The target was a YggU-like protein from the leotiomyceta fungi, or possibly one domain of it. Its binding site combined a helix bearing both glutamates and aliphatic side chains, a loop rich in aspartate and lysine, and a second loop nearby.

Target sequence: MSNPAIRLVTAKGRQAPISIQLLCRVKPGVSANRQGIAAVSEDAIELCVAARARDGEANRAVRAVIAEALKVPKSDVEVVKGFKSREKTVSINSISVDKDKTPEEEIELIRIILQESVTR

The binder was a nanobody of 122 residues, with this starting sequence: QVQLQESGGGLVQPGGSLRLSCAASGFPFRLLEMSWVRQAPGEGREWVSSIWSSGRRTYYADSVKGRFTIARDNVKNTLYLLMDSLKSDDTAVYYCAKKDYSLSPNLPYDYWGQGTQVTVSS

Structure prediction before any mutation:
Amino acid sequence: MSNPAIRLVTAKGRQAPISIQLLCRVKPGVSANRQGIAAVSEDAIELCVAARARDGEANRAVRAVIAEALKVPKSDVEVVKGFKSREKTVSINSISVDKDKTPEEEIELIRIILQESVTR
Amino acid sequence: QVQLQESGGGLVQPGGSLRLSCAASGFPFRLLEMSWVRQAPGEGREWVSSIWSSGRRTYYADSVKGRFTIARDNVKNTLYLLMDSLKSDDTAVYYCAKKDYSLSPNLPYDYWGQGTQVTVSS
Repeated sequence: MSNPAIRLVTAKGRQAPISIQLLCRVKPGVSANRQGIAAVSEDAIELCVAARARDGEANRAVRAVIAEALKVPKSDVEVVKGFKSREKTVSINSISVDKDKTPEEEIELIRIILQESVTR
Repeated sequence: QVQLQESGGGLVQPGGSLRLSCAASGFPFRLLEMSWVRQAPGEGREWVSSIWSSGRRTYYADSVKGRFTIARDNVKNTLYLLMDSLKSDDTAVYYCAKKDYSLSPNLPYDYWGQGTQVTVSS
């Protein structure tokens, strides 16, 4: 089974998704004006962050970039794997209010939102 | 570029009917909840109705339940509001609104059309 860049996570004992997971590849140490989402592919969300490759600084910057792109509070965004790695799994503990979307439609919307952030 | 254009307003007598339309473009309309909001002269904006992306779930303010029907056409990217049994209290500018790409229930509406005037008077 392939590891897609965007996937939905379902709550234990529930049928509806409760969170989003993003598989991110992080390039640290860029200038502040280059911080953001660099690309969205099937396999990864590629990010550039100004923070150096120090655990707390890079992870904080990753959270900020993702929170800004998805327009969610930073408190809803968490690095859950890859704390010391350029390959990080980021969890977003929000899901759209409109719960009638299929998982494929939800992922499609999230991809569109992230892609629009790349052009900014 | 996001565009929302409302139409179908006008002058109508109490008890009359109107059908509002909102043409949408520049965003993934079929994937987003859409809403109607109205603003009477000198008042704040009042939520009227919402419809989820599939069209299967609809919600109404108490003041319009049973009289108004929200609908959408995801092929034509058009939102509708069918208004029946109109009252003078329904006089307002009606706006079609989209929420910001809404992963949180508390996000504000981030785009509005220019609005269409509905006037209910005898």

Residues are numbered sequentially along each chain, without an antibody numbering scheme. Every structure and every effect on binding was computed, reflecting a prediction model's assessment of the interface, and none was measured.

In the starting complex, the binder's CDR1 lay along the helix, with R30 paired to target E108 and L31 resting against target E105, E108 and L109. CDR2 followed the target loop from V97 to D100, while CDR3 reached target L70, K71, V97, I113 and E116. Each mutant was made from the best design so far, called the baseline, and compared with it.

The takeaway for W52Y+L103Y was that predicted binding improved. In CDR3, L103 had rested against target L70. The longer tyrosine reached target I20, I95, V97 and I110, hydrogen-bonded to E106 and paired its backbone with that of S96. A ring tipped with a hydroxyl plausibly suited this hydrophobic patch with an acidic edge. In CDR2, Y52 kept the tryptophan's contacts with target D98, K99 and D100 but gave up V97. Neither mutation was tested alone, and both entered the baseline.

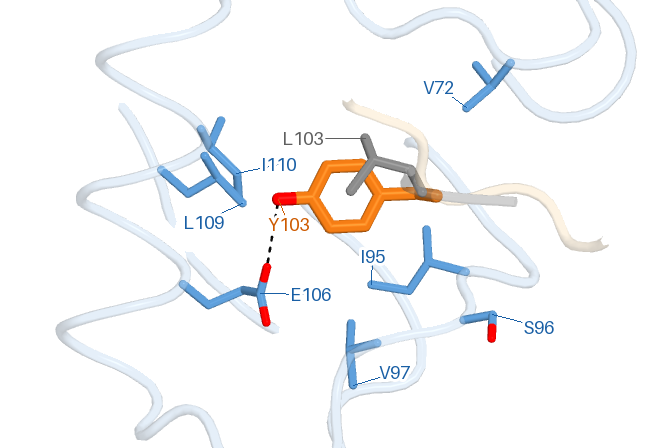
L103Y is shown with the old side chain in gray, the new one in orange and target residues, including I95, V97, E106 and I110, in blue. The close-ups each come from a single predicted structure, whose polar contacts are dashed; a bond that most other predictions lack is treated as absent in the text.

When S54R was tried, binding to the target rose, per the model. This CDR2 serine had hydrogen-bonded to target D100. Arginine stayed against D100 and added a salt bridge to target E105, while the backbone of binder G55 gained a hydrogen bond to D100. A long, positive side chain probably helped by spanning the acidic groups of loop and helix. The mutation was carried forward.

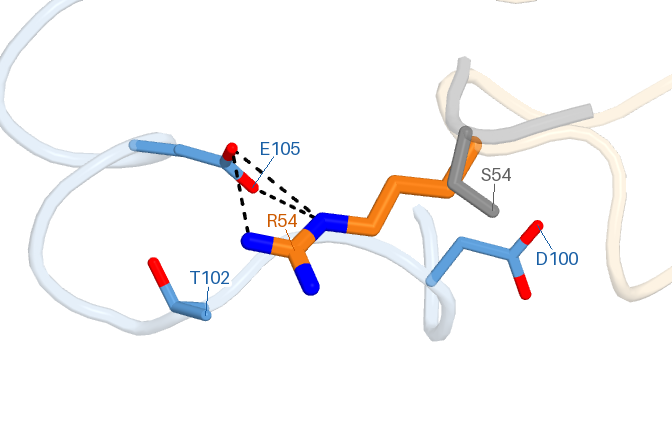
S54R is shown beside target D100, T102 and E105.

The model suggested that S53W severely hindered recognition of the target. S53, in CDR2, had hydrogen-bonded to target D98 through both its backbone and its side chain. The mutant could not be placed with confidence, so its contacts were unknown, but a bulky indole was unlikely to reproduce the close fit of a small hydroxyl. The baseline kept its serine.

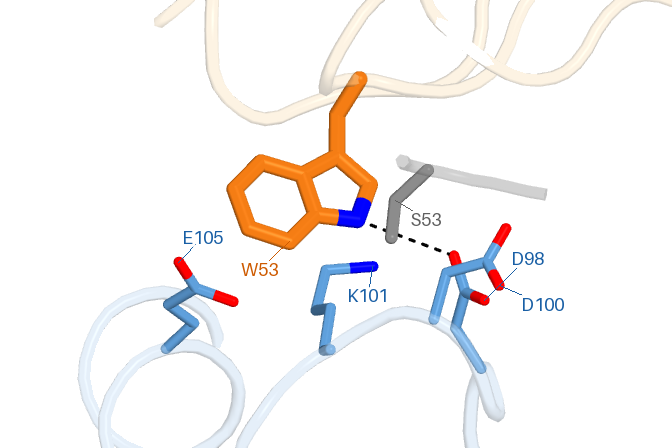
S53W is shown with target D98, D100, K101 and E105.

Following R30K+S53Q, the complex showed greatly impaired binding in the prediction, and the pair was set aside. The mutations replaced both the CDR1 arginine that paired with target E108 and the serine that bonded to target D98, and no reliable pose emerged. Lysine retained the positive charge, which made the longer glutamine the likelier culprit, although the two effects were not separated.

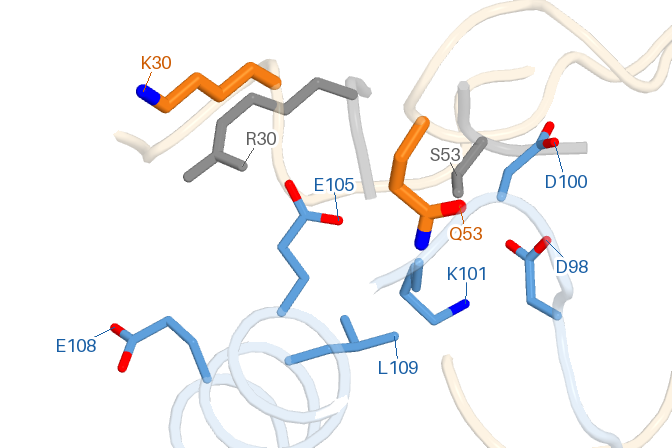
R30K+S53Q is shown among target residues including D98, E105 and E108.

Modelled binding of the target after S53H deteriorated sharply. Histidine lay against target D100 and K101 and hydrogen-bonded to E105, but the bonds to D98 were gone. Its neighbours suffered too: binder Y52 lost contact with target D98, and R54 and G55 lost their hold on target D100. The larger residue appeared to unsettle the fit of CDR2, at a cost that its new contacts did not repay.

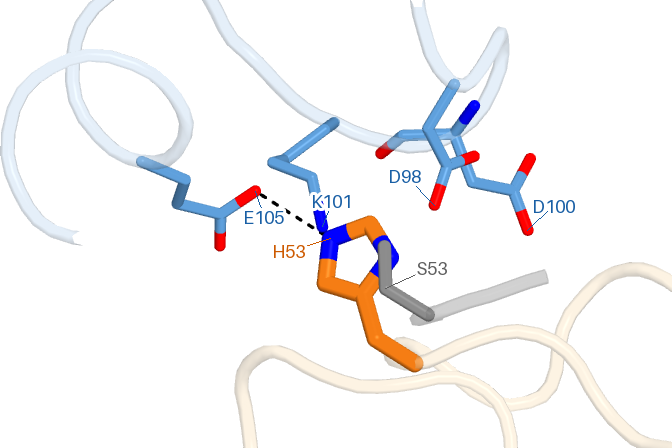
S53H appears next to target D98, D100, K101 and E105.

Under L31P+S53G, predicted binding was heavily impaired. In CDR1, L31 had packed against the helix while its backbone hydrogen-bonded to target K101. Proline lacks an amide hydrogen and restricts the backbone, and glycine removed the hydroxyl that had met target D98. With no trustworthy arrangement of the complex, the damage could not be apportioned, and the baseline stood.

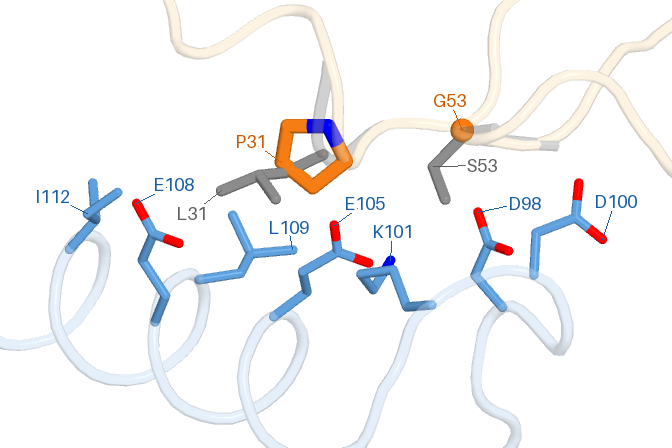
L31P+S53G is laid onto the baseline pose, near target D98, K101, E105 and L109.

For R54N+Y103I, the computed verdict was that binding deteriorated. Asparagine still touched target D100 but could not form the salt bridge to E105. Isoleucine met only target S94 and I95, giving up the tyrosine's packing with I20, V97 and I110 and its hydrogen bonds to S96 and E106. Hydrophobic character alone may have been insufficient at position 103, though either mutation could have contributed. Neither was kept.

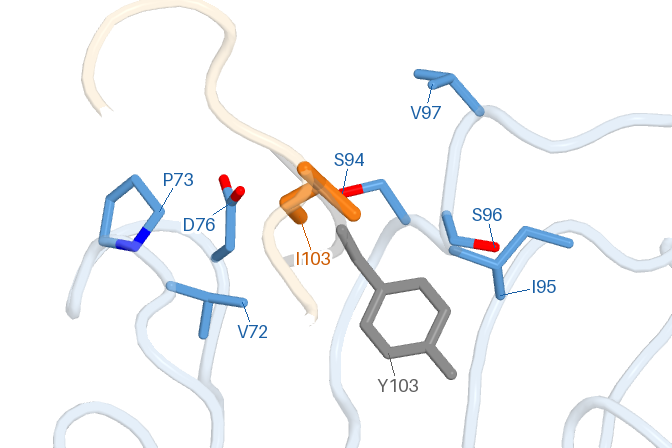
Y103I is shown with target residues including S94, I95, S96 and V97.

L31P was then tried alone, and binding dropped steeply, per the model. Again the binder had no dependable placement. Proline was therefore enough to cause a large loss, probably by disturbing both the backbone bond to target K101 and the leucine's packing on the helix. The effect of S53G by itself remained unknown.

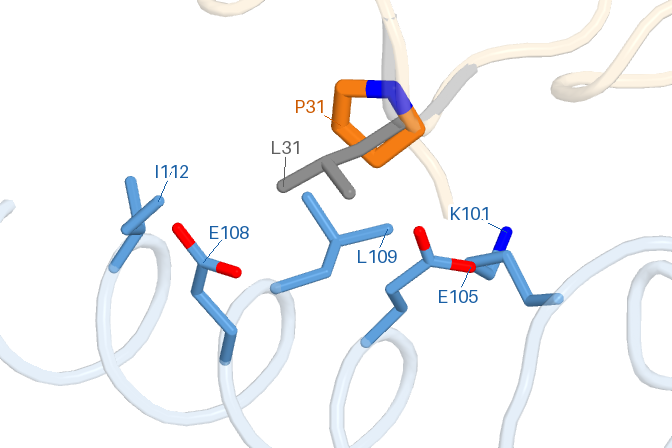
L31P is overlaid on the baseline pose, beside target K101, E105, E108 and L109.

The model indicated that R54N+S104M hindered recognition. N54 hydrogen-bonded to the backbone of target D100, but the salt bridge to E105 disappeared, as did the bonds from binder G55 to target D100 and from binder R57 to target K99. In CDR3, S104 had only grazed target V72, P73 and D76, whereas methionine settled against K71. That added packing did not bring a net gain, and the baseline was unchanged.

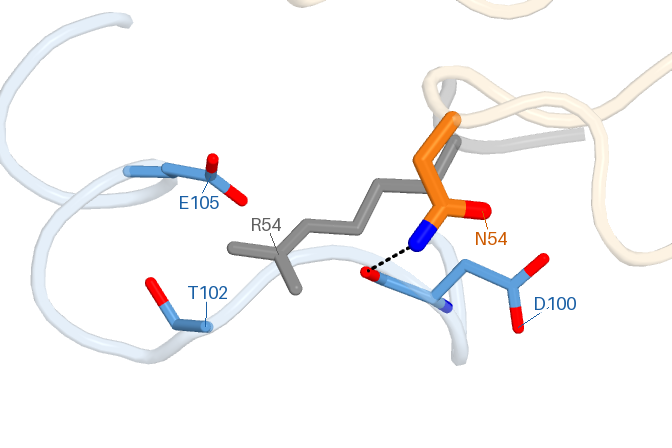
R54N is drawn with target D100, T102 and E105.

Following R54N+R57T, the complex showed far weaker predicted binding. In the baseline, R57 of CDR2 had lain along target K99 and D100, hydrogen-bonding to both and forming a salt bridge with D100. The mutant's contacts could not be established. Its larger loss, relative to the other mutants containing N54, hinted that R57 mattered, or that this acidic surface tolerated the removal of both positive charges poorly.

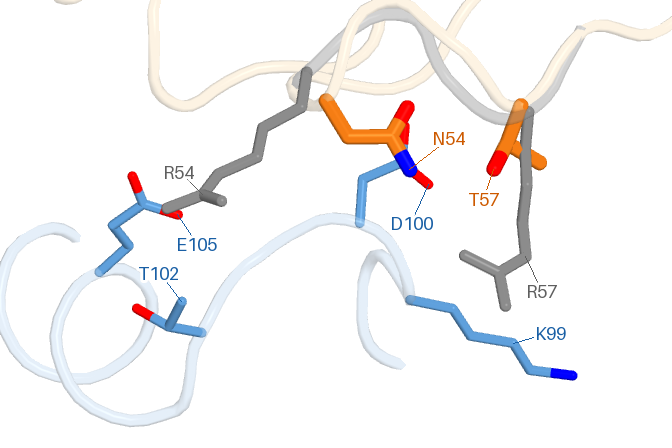
R54N+R57T is laid onto the baseline pose, with target K99, D100, T102 and E105.

Computed binding after L31I+Y52H deteriorated greatly, and the model reached no convincing pose. Isoleucine branches closer to the backbone than leucine and may have fitted poorly against target E105, E108 and L109. Histidine offered target D98, K99 and D100 a smaller, more polar ring than tyrosine had. Both mutations looked conservative, yet together they were not tolerated.

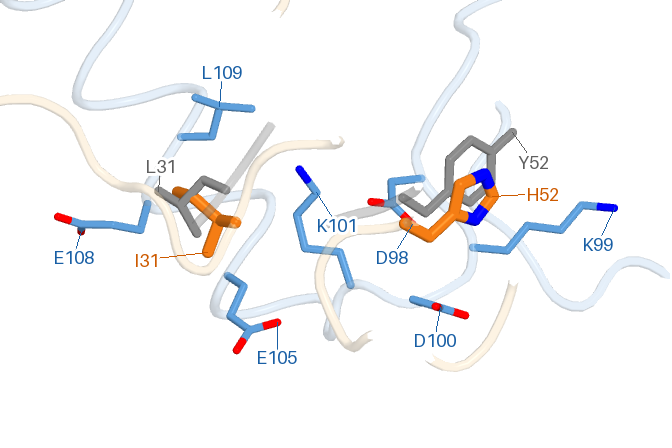
L31I+Y52H is shown among target residues including D98, K99, D100, E105 and L109.

Binding under Y52S+Y103L was predicted to be impaired. S52 hydrogen-bonded to target D100 but no longer covered D98 and K99. L103 kept the backbone pairing with target S96 and touched I20, V72, I92 and I95, while losing V97, I110 and the bond to E106. Salt bridges also shifted, with binder R56 replacing R57 at target D100 and binder R30 gaining target E105. The new contacts apparently did not make up for those lost, and both tyrosines stayed.

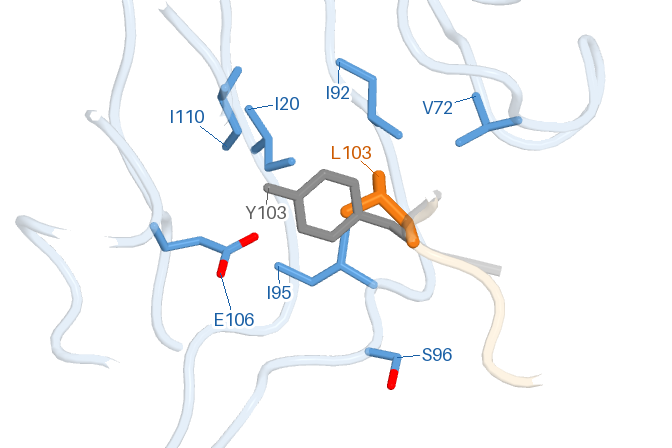
Y103L is drawn with target residues including I20, V72, I95, S96 and E106.

The takeaway for S53N+R54E was a large fall in predicted binding. Asparagine replaced the hydroxyl that had bonded to target D98, and glutamate put a negative charge where arginine had faced target D100 and E105. Crowding and charge repulsion were both plausible, but the pose was too uncertain to support either explanation.

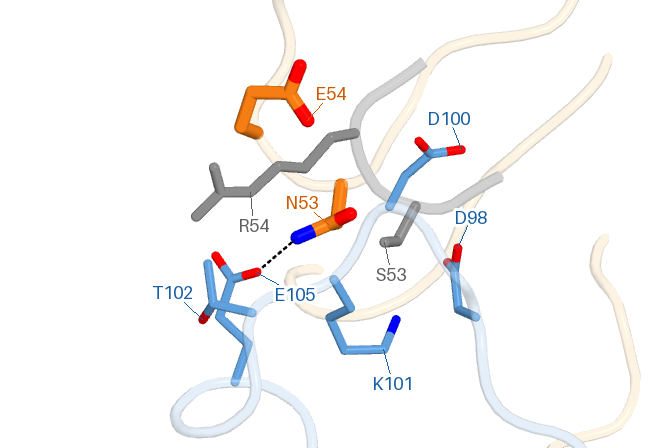
S53N+R54E appears with target residues including D98, D100 and E105.

When L31D was tried, modelled binding dropped drastically. The prediction gave no reliable contacts, although the chemistry suggested a cause. Aspartate removed the nonpolar surface that had met target L109 and brought a carboxylate to a position flanked by target E105 and E108.

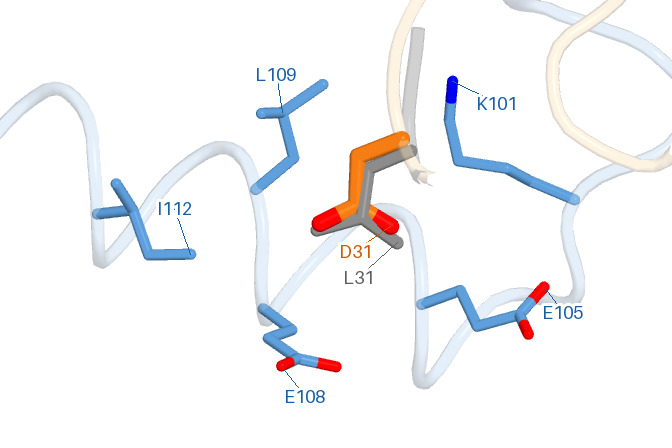
L31D is superimposed on the baseline pose, near target K101, E105, E108 and L109.

The model suggested that L31Y hindered recognition, though less severely than proline or aspartate had. Tyrosine preserved the backbone bond to target K101 and the leucine's helix contacts, and added packing against K101 and I112. However, neighbouring binder R30 lost its salt bridge to target E108. The larger ring may have won its extra surface at that pair's expense, and leucine was retained.

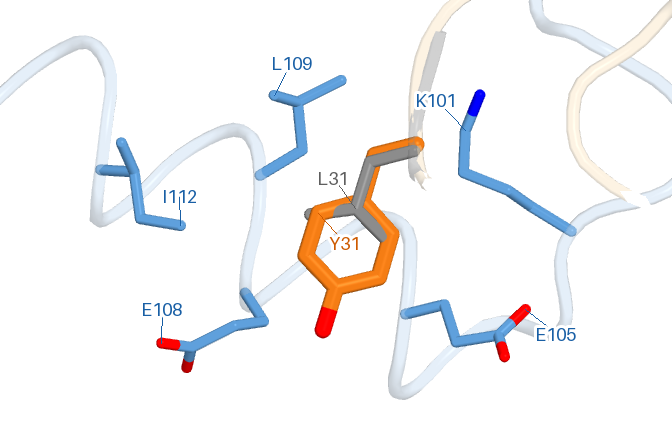
L31Y is shown against target K101, E105, E108, L109 and I112.

Following R54S+S102G, the complex showed improved binding in the prediction. Serine at position 54 gave up the salt bridge to target E105 and restored its hydrogen bond to D100, while binder R30 picked up E105. In CDR3, S102 had hydrogen-bonded to the backbone of target K71. Glycine made little contact itself, but the adjacent Y103 now packed against target L70 and paired with its backbone. Since serine at 54 had earlier ranked below arginine, a more adaptable CDR3 backbone was a reasonable explanation, although S102G was never isolated. Both mutations joined the baseline.

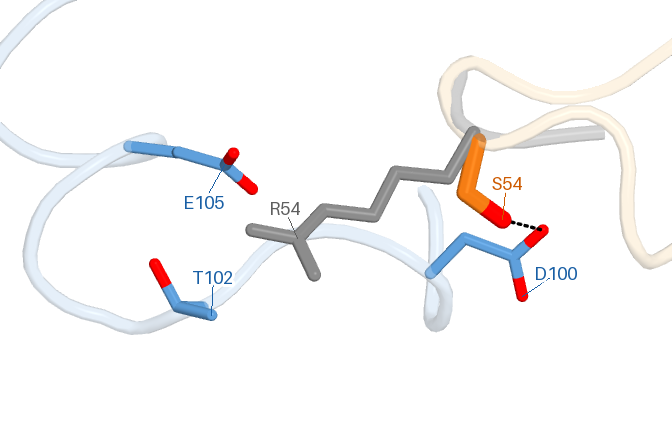
R54S is shown beside target D100, T102 and E105.

Predicted binding after L31N+Y101A deteriorated severely. N31 touched only target L109, losing the backbone bond to K101 and the packing against E105 and E108. In CDR3, Y101 had spanned target L109, I113 and E116, whereas alanine reached only I113. Binder R30, L32 and L107 also lost their respective contacts with target E105, L109 and K71. Both mutations took nonpolar surface away from the same helix, which probably loosened the wider interface.

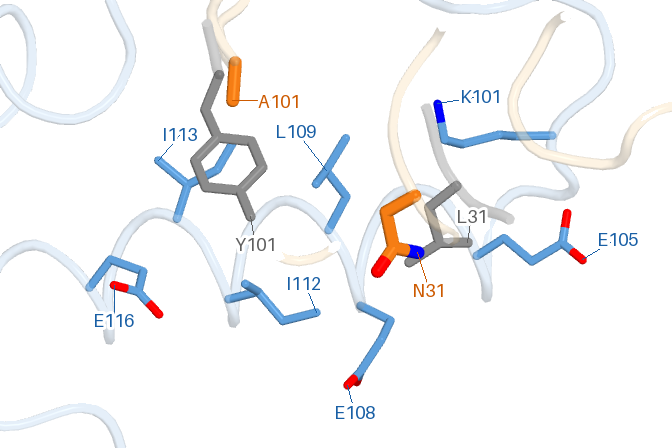
L31N+Y101A is shown with target residues including K101, E105, L109, I113 and E116.

The best design overall was the R54S+S102G mutant, which differed from the start by W52Y+S102G+L103Y. It ranked far above the start in predicted binding, and its interface was modelled with confidence.

Final sequence: QVQLQESGGGLVQPGGSLRLSCAASGFPFRLLEMSWVRQAPGEGREWVSSIYSSGRRTYYADSVKGRFTIARDNVKNTLYLLMDSLKSDDTAVYYCAKKDYGYSPNLPYDYWGQGTQVTVSS

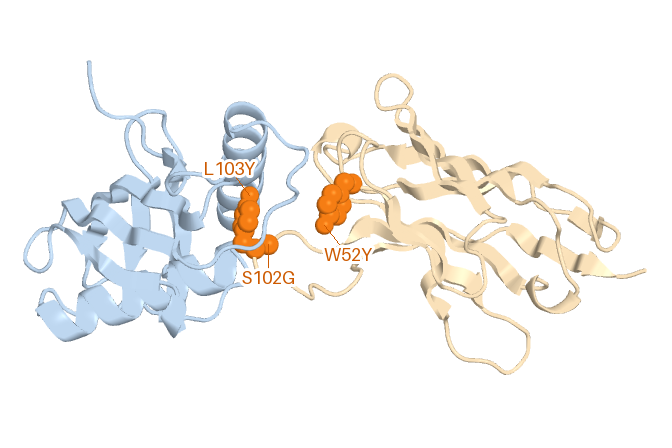
The whole final complex is shown with the target in pale blue, the binder in pale orange and the side chains that differ from the start as orange spheres.

Taken together, the predictions favored a binder that engaged this target with all three CDRs. Against the helix, they favored leucine at binder position 31, supported by R30 pairing with target E105 and E108 and by Y101 covering target L109 and I113. Along the charged loop, they favored a small serine at 53 to bond with target D98, in company with tyrosine at 52 and arginine at 57. Position 54 could hold arginine or serine, depending on the surrounding sequence. In CDR3, the preferred combination placed glycine at 102 beside a tyrosine at 103 that covered the hydrophobic patch and reached target E106.

The predictions disfavored larger side chains at 53, and proline, aspartate or tyrosine at 31. On the less certain evidence of paired mutations, they also disfavored asparagine or glutamate at 54, the loss of R57, and smaller replacements for the tyrosines at 52, 101 and 103.